# A helical minibinder against a Turicibacter acetyltransferase

The target is a GNAT family acetyltransferase from Turicibacter, possibly one domain of the full protein. The site is a mostly helical surface, where a small hydrophobic patch lies among charged side chains and adjoining loops.

Target sequence: MIRYANLKDAKRIATININGWRTAYKGIVSDEELAILDVEKATKNVRERLIAKPHEIIVIENETEIEGFIGFGTARDEDVTKTCAEIYAVYFDVKYYGNGSAITLMNWVFNRLKDAGYHEVILWVFKDNHRARRFYEKMGFTTLTKEKWYKEEALEYRLKRLL

Starting binder, 72 residues: MEEKLEEFEEALEELEALEGDEAFDRMAEIQEQLQEFIDSFGEDTPELKDFKESAYKLGLKHLKRIEEKEDA

Here is the predicted structure of the unmutated complex.
Amino acid sequence: MIRYANLKDAKRIATININGWRTAYKGIVSDEELAILDVEKATKNVRERLIAKPHEIIVIENETEIEGFIGFGTARDEDVTKTCAEIYAVYFDVKYYGNGSAITLMNWVFNRLKDAGYHEVILWVFKDNHRARRFYEKMGFTTLTKEKWYKEEALEYRLKRLL
Amino acid sequence: MEEKLEEFEEALEELEALEGDEAFDRMAEIQEQLQEFIDSFGEDTPELKDFKESAYKLGLKHLKRIEEKEDA
Repeated sequence: MIRYANLKDAKRIATININGWRTAYKGIVSDEELAILDVEKATKNVRERLIAKPHEIIVIENETEIEGFIGFGTARDEDVTKTCAEIYAVYFDVKYYGNGSAITLMNWVFNRLKDAGYHEVILWVFKDNHRARRFYEKMGFTTLTKEKWYKEEALEYRLKRLL
Repeated sequence: MEEKLEEFEEALEELEALEGDEAFDRMAEIQEQLQEFIDSFGEDTPELKDFKESAYKLGLKHLKRIEEKEDA
């Protein structure tokens, strides 16, 4: 089932997010940065975001729990048009990898963004996160538009898809 | 708008009697009702924008109170 997140989801979302960082970014971001990630602090941050922007986090859940989430909204980058959206985050619990839920939820987001009048969508992904890059290319993110450094330790690519 | 903001604040004050998961569950219900009210408008008028900012500040204030009680 696909639905917008609410406040009671915040701990599960934060847990998936941090576990995603620690598994996907091992060897990309420093061990010290991964070690200081704090589920309680992240939970509070998710709650604040849900109060401020209640329709910017979407979840896919089964009968027992949330499998994963996508954060999305208006693009924050200054060098894009007003009709450019952004995927801020894509994280799934590893036990639900490969079951099609990530594809389903991403396509839901694309349709939502198209219906809202957006013409294109961007995201940022670590250069060395090859699994995520393969997934995003499969989902149509085929145009590299920009690069930046994350805290001077890892290179990120901005990818673009037309809606 | 002023009456709805007062209703929202009164509902948030009920959270003072709740703790932990019950407080967060009730707050989530209150936020959903607020979003339904906001969604009933066809345009994001200046009055609605002011209402949303006021509601956000109230929601954040009460969220922090719940979290402080849990941290104690």

The binder's helix 2 meets target Leu7, Arg47, Ile51 and His55, while helix 3 runs along target Lys44, Arg47, Glu48, Ile51 and Ala52. All structures and binding effects here are computed rather than measured, and may be mistaken. Each mutant is made from, and compared with, the best design so far, called the template. Substitutions are always in the binder.

## 1. Ala28Val

Ala28, on helix 2, only grazes target Asn6 and Leu7. With valine, the modelled interaction gets stronger, and this mutant becomes the template. Val28 rests against Asn6, so its two extra methyl groups probably fill space that alanine leaves open.

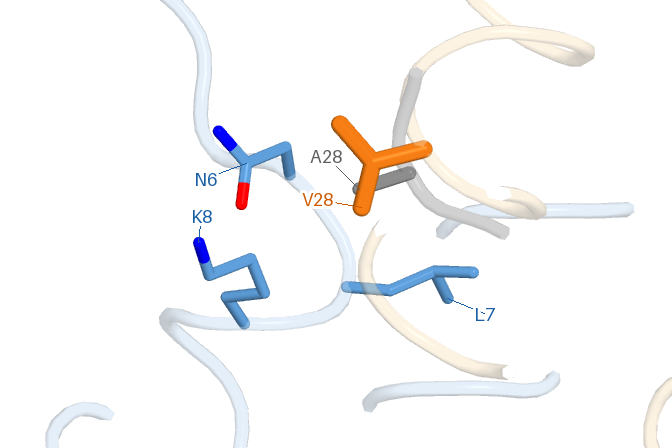
Ala28Val beside target Asn6, Leu7 and Lys8, with the old side chain gray, the new one orange and target residues blue. Dashes in these pictures mark polar contacts in a single prediction; the text counts only contacts that most of the models share.

## 2. Phe24Glu and Glu70Tyr

Both old residues engage target Arg47: Phe24 lies against it from helix 2, and Glu70 forms a salt bridge from helix 3. The mutant is a far poorer predicted binder. It has no reliable bound structure, but losing a hydrophobic contact and a charge partner of the same arginine is a plausible cause.

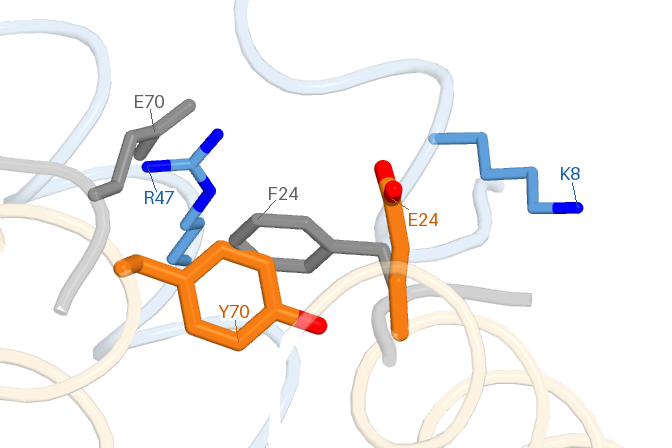
Phe24Glu and Glu70Tyr with target Lys8 and Arg47.

## 3. Asp25Glu and Leu60Phe

Asp25 on helix 2 makes a salt bridge with target Lys8, and Leu60 on helix 3 touches target Glu48. The pair is predicted to weaken binding greatly, and the binder cannot be placed with confidence. A longer acid may misalign the bridge, or the ring may crowd the target helix.

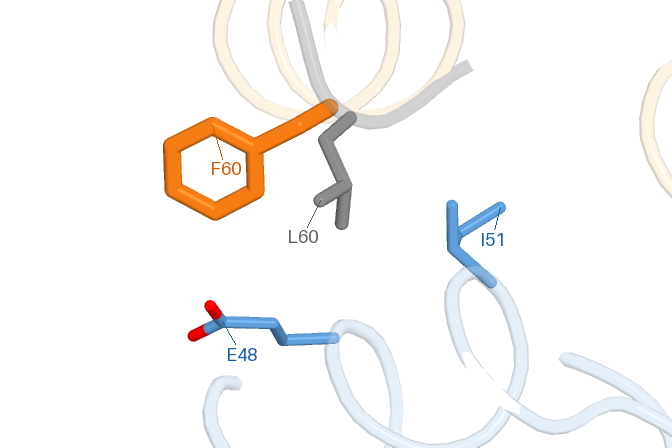
Leu60Phe with target Glu48 and Ile51.

## 4. Asp39Glu and Thr45Asp

Asp39 on helix 2 just reaches target His55, while Thr45 sits in a binder loop with no lasting target contact. Predicted binding is essentially unchanged, so the template stays. The longer Glu39 hydrogen-bonds to His55, but a bond at the rim may gain little over bonding to water.

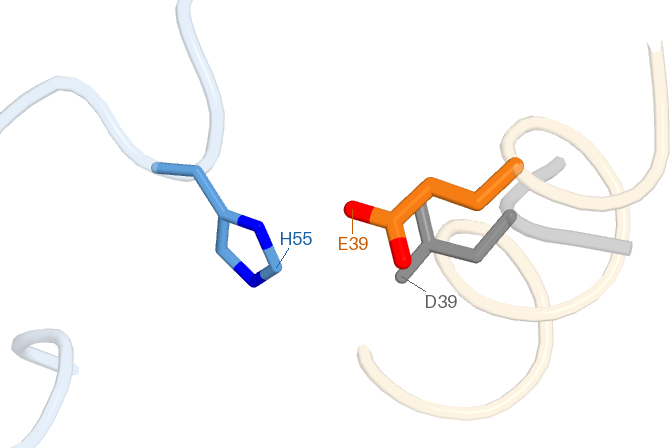
Asp39Glu with target His55.

## 5. Phe24Gln and Leu63Arg

Phe24 leans on target Arg47, and Leu63 on helix 3 touches both that arginine and target Glu48. These substitutions are expected to hurt badly. No dependable pose emerges, though both replace nonpolar packing with polar groups, and Arg63 may also repel Arg47.

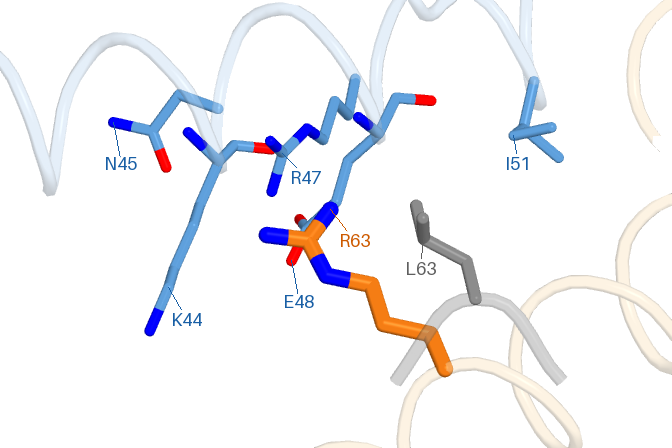
Leu63Arg, laid onto the template's pose, with target Lys44, Asn45, Arg47, Glu48 and Ile51.

## 6. Lys64Glu and Asp71Glu

On helix 3, Lys64 forms a salt bridge with target Glu48, and Asp71 forms one with target Lys44. Here the modelled interaction gets weaker. Glu71 keeps its bridge, whereas Glu64 puts a negative charge beside Glu48. Repulsion is a likely cause, although the longer acid at 71 may contribute.

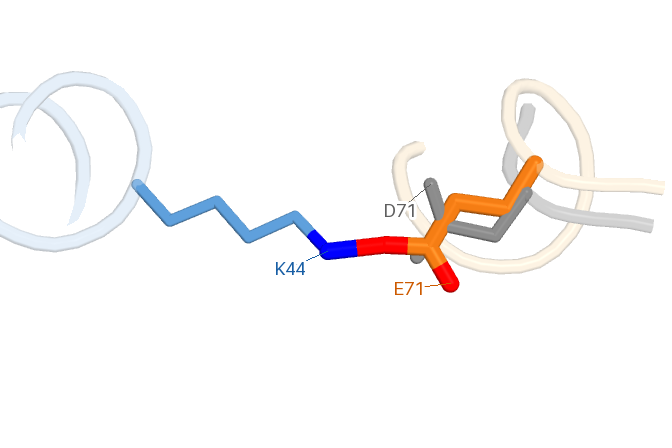
Asp71Glu with target Lys44.

## 7. Glu10Ala and Phe24Leu

Glu10 on helix 1 has no persistent target contact, while Phe24 lies against target Arg47. This mutant is a better predicted binder, and both substitutions enter the template. Leu24 still meets Arg47, Ala10 stays off the interface, and binder Leu63 loses its contact with target Glu48. Leucine may fit the arginine better than a flat ring does, or alanine may stabilize its helix; the two effects cannot be separated.

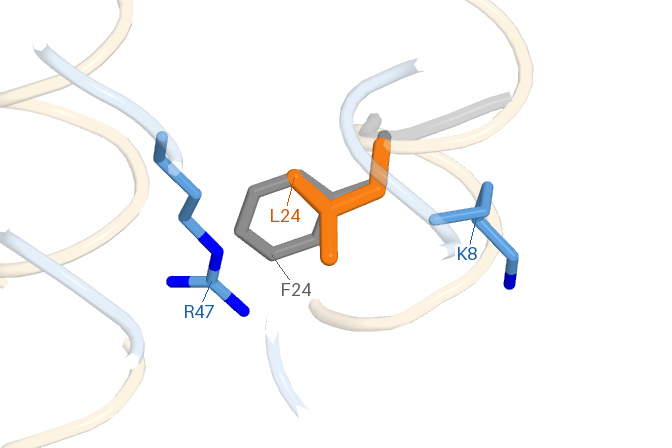
Phe24Leu with target Lys8 and Arg47.

## 8. Leu24Tyr and Val28Ala

Leu24 contacts target Arg47, and Val28 now rests on target Asn6 and Leu7. The combination is predicted to weaken binding. Tyr24 touches Leu7 and Arg47 and hydrogen-bonds to the latter, and binder Asp21, Met27 and Gln35 gain contacts with target Lys8, Ile51 and Pro54, respectively. However, Ala28 hardly reaches its partners and binder Glu70 loses its bridge to Arg47, losses that seem to outweigh the gains.

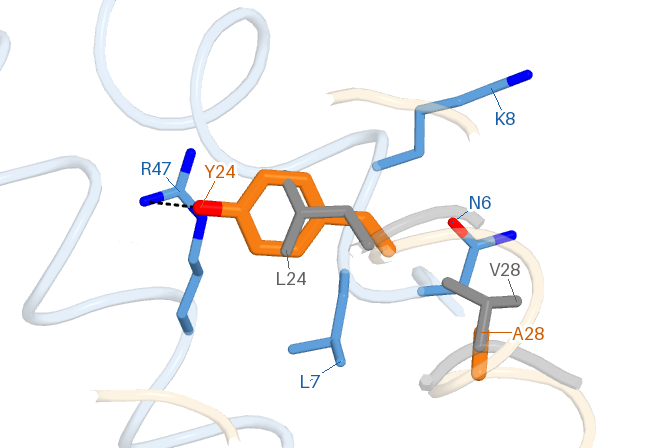
Leu24Tyr and Val28Ala with target Asn6, Leu7, Lys8 and Arg47.

## 9. Asp44Glu

Asp44 lies in a binder loop and makes no regular contact with the target. Lengthening it is expected to hurt, and the template is kept. Glu44 finds no partner either, but the bridge from binder Lys64 to target Glu48 disappears. The contacts do not explain how the loop would cause that.

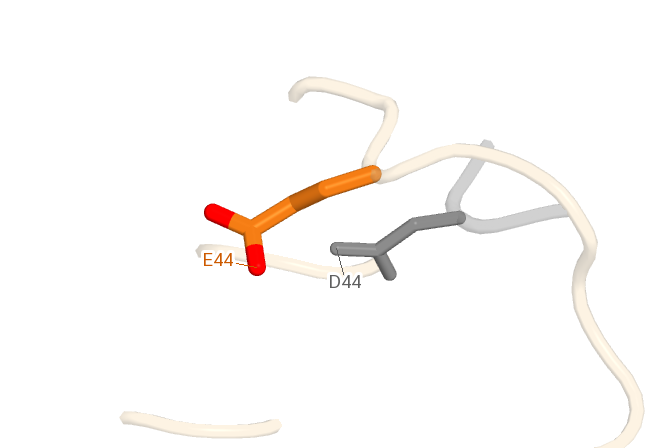
Asp44Glu, with no target residue near enough to draw.

## 10. Leu60Pro and Glu67Phe

Along helix 3, Leu60 touches target Glu48, while Glu67 lies against target Lys44 and pairs with target Arg47. The modelled interaction gets much weaker, leaving no trustworthy pose. Proline probably disrupts the helix, and phenylalanine cannot form the salt bridge, so either could be responsible.

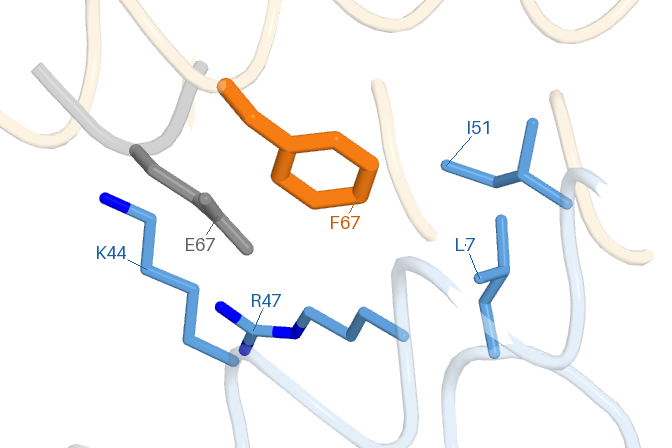
Glu67Phe with target Leu7, Lys44, Arg47 and Ile51.

## 11. Ala17Pro

Ala17 belongs to helix 1 and has no stable contact with the target. Proline leaves predicted binding about where it was and is not carried forward. Binder Leu63 regains its contact with target Glu48, but Pro17 itself stays off the interface, which may be why it is tolerated.

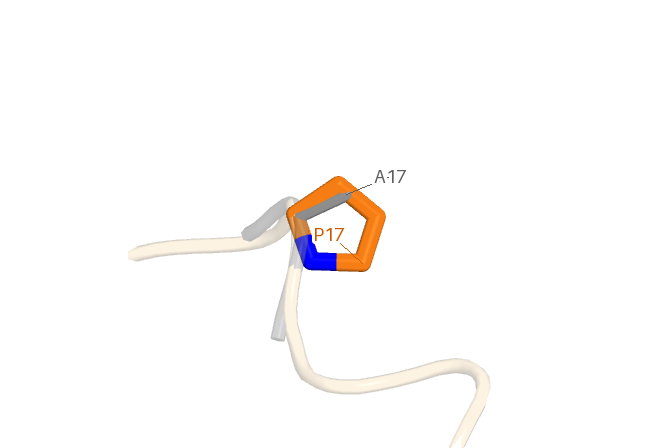
Ala17Pro, with no target residue close enough to show.

## 12. Glu67Asp

Glu67 lies against target Lys44 and forms a salt bridge with target Arg47. Shortening it by one methylene gives a far poorer predicted binder. Asp67 nevertheless keeps both contacts, while target Glu48 gains packing from binder Leu63 and loses its bridge to binder Lys64. The shorter acid may pull helix 3 out of position, and aspartate is a poorer helix former, but the contacts alone do not account for so large an effect.

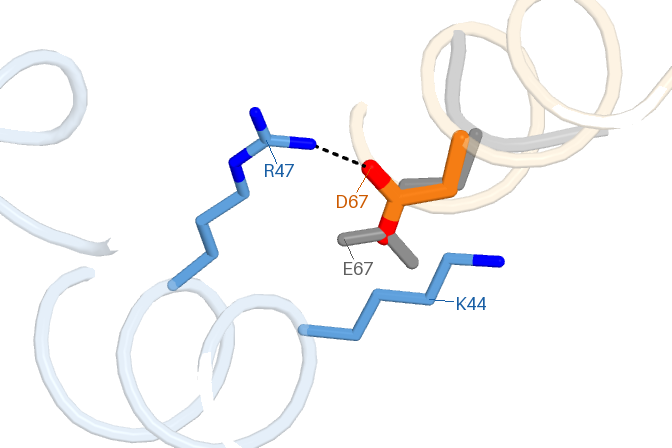
Glu67Asp with target Lys44 and Arg47.

## 13. Met27Trp and Tyr56Phe

Met27 on helix 2 meets target Leu7, and Tyr56 on helix 3 covers target Ile51 and Ala52. Together the substitutions are predicted to weaken binding sharply, and the bound arrangement is uncertain. Tryptophan may be too bulky beside Leu7, though loss of the tyrosine hydroxyl could also matter.

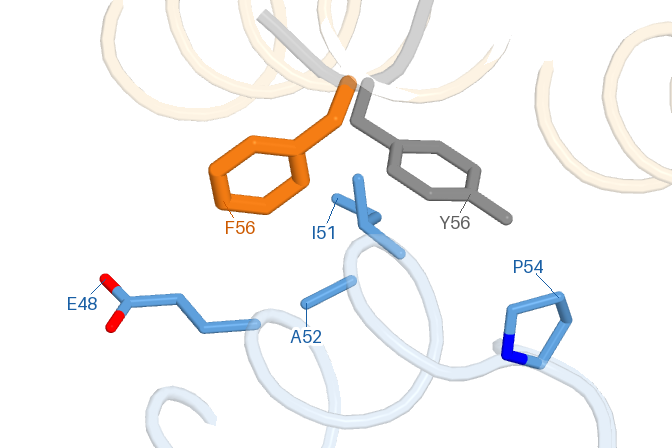
Tyr56Phe with target Glu48, Ile51, Ala52 and Pro54.

## 14. Asp44Glu and Tyr56Ile

Loop residue Asp44 has no consistent target partner, and Tyr56 sits over target Ile51 and Ala52. This pair is expected to help, and both substitutions join the template. Ile56 touches only Ala52, Glu44 remains free, and binder Val28 gains a contact with target Lys8. Since Asp44Glu alone is unfavorable in mutant 9, the credit goes to isoleucine, whose smaller side chain may let the binder seat more closely.

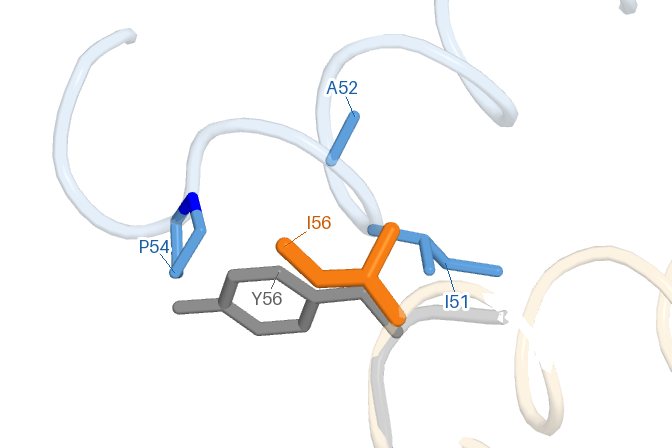
Tyr56Ile with target Ile51, Ala52 and Pro54.

## 15. Val28Ile and Leu63Tyr

Val28 now nestles against target Asn6, Leu7 and Lys8, and Leu63 against target Arg47, Glu48 and Ile51. With both enlarged, the modelled interaction gets far weaker and no convincing pose remains. One or both positions probably lack room for the extra bulk.

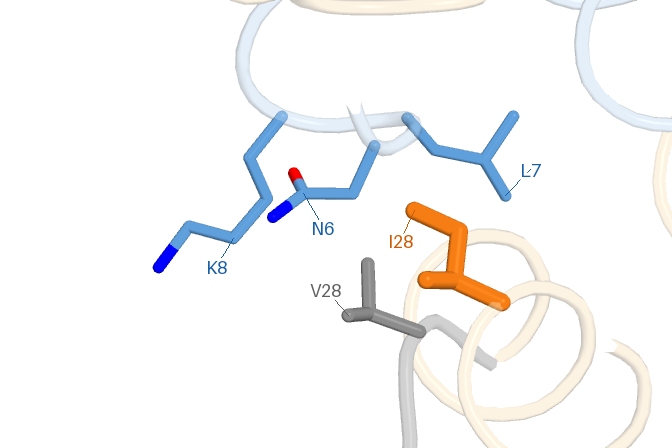
Val28Ile, laid onto the template's pose, with target Asn6, Leu7 and Lys8.

## 16. Ile56Tyr and Asp71Glu

Ile56 touches target Ala52, and Asp71 pairs with target Lys44. The result is a much poorer predicted binder, even though Tyr56 reaches target Ile51 as well as Ala52 and Glu71 keeps the bridge. This agrees with a preference for isoleucine at 56. Glu71 may add to the loss, but it is never tested alone.

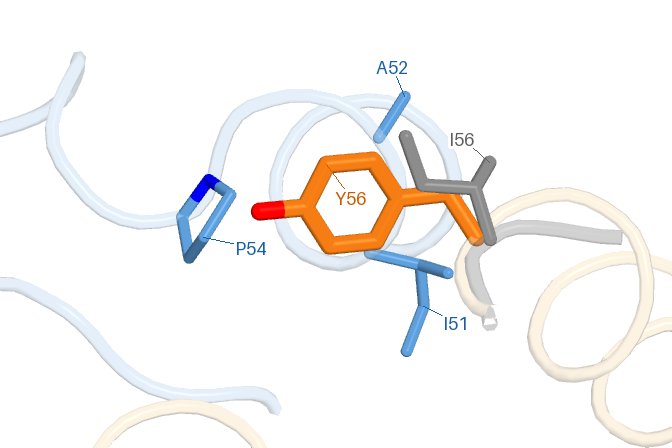
Ile56Tyr with target Ile51, Ala52 and Pro54.

## What the target wants from a binder

The best design is mutant 14, a far better predicted binder than the start, with a confidently modelled interface. It carries Glu10Ala, Phe24Leu, Ala28Val, Asp44Glu and Tyr56Ile.

Final sequence: MEEKLEEFEAALEELEALEGDEALDRMVEIQEQLQEFIDSFGEETPELKDFKESAIKLGLKHLKRIEEKEDA

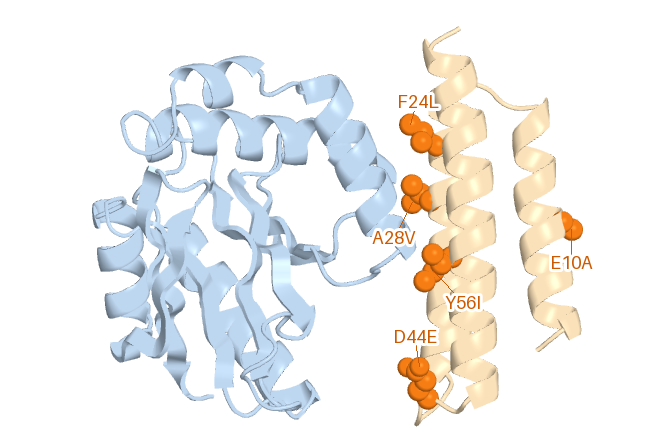
The final complex, with the target pale blue, the binder pale orange and side chains that differ from the start as orange spheres.

The predictions favor medium-sized aliphatic side chains at the center of the interface. On helix 2, Leu24 meets target Arg47, Met27 meets target Leu7, and Val28 fits against target Asn6, Leu7 and Lys8. On helix 3, Ile56 covers target Ala52, while Leu60 and Leu63 share target Glu48 and Ile51, with Leu63 also reaching Arg47.

Around this packing, they favor acids facing the target's basic residues: binder Asp25 for Lys8, Glu67 and Glu70 for Arg47, and Asp71 for Lys44. At 67, charge alone is insufficient, and glutamate is strongly preferred to aspartate. Binder Gln35 completes the edge against target His55.

The predictions argue against extra bulk at 27, 28, 60 and 63, polar replacements at 24 and 63, an acid at 64 and proline within helix 3, although each of these warnings rests on double mutants. Added contacts alone do not ensure stronger predicted binding, which seems to depend more on side chains of suitable size and charge.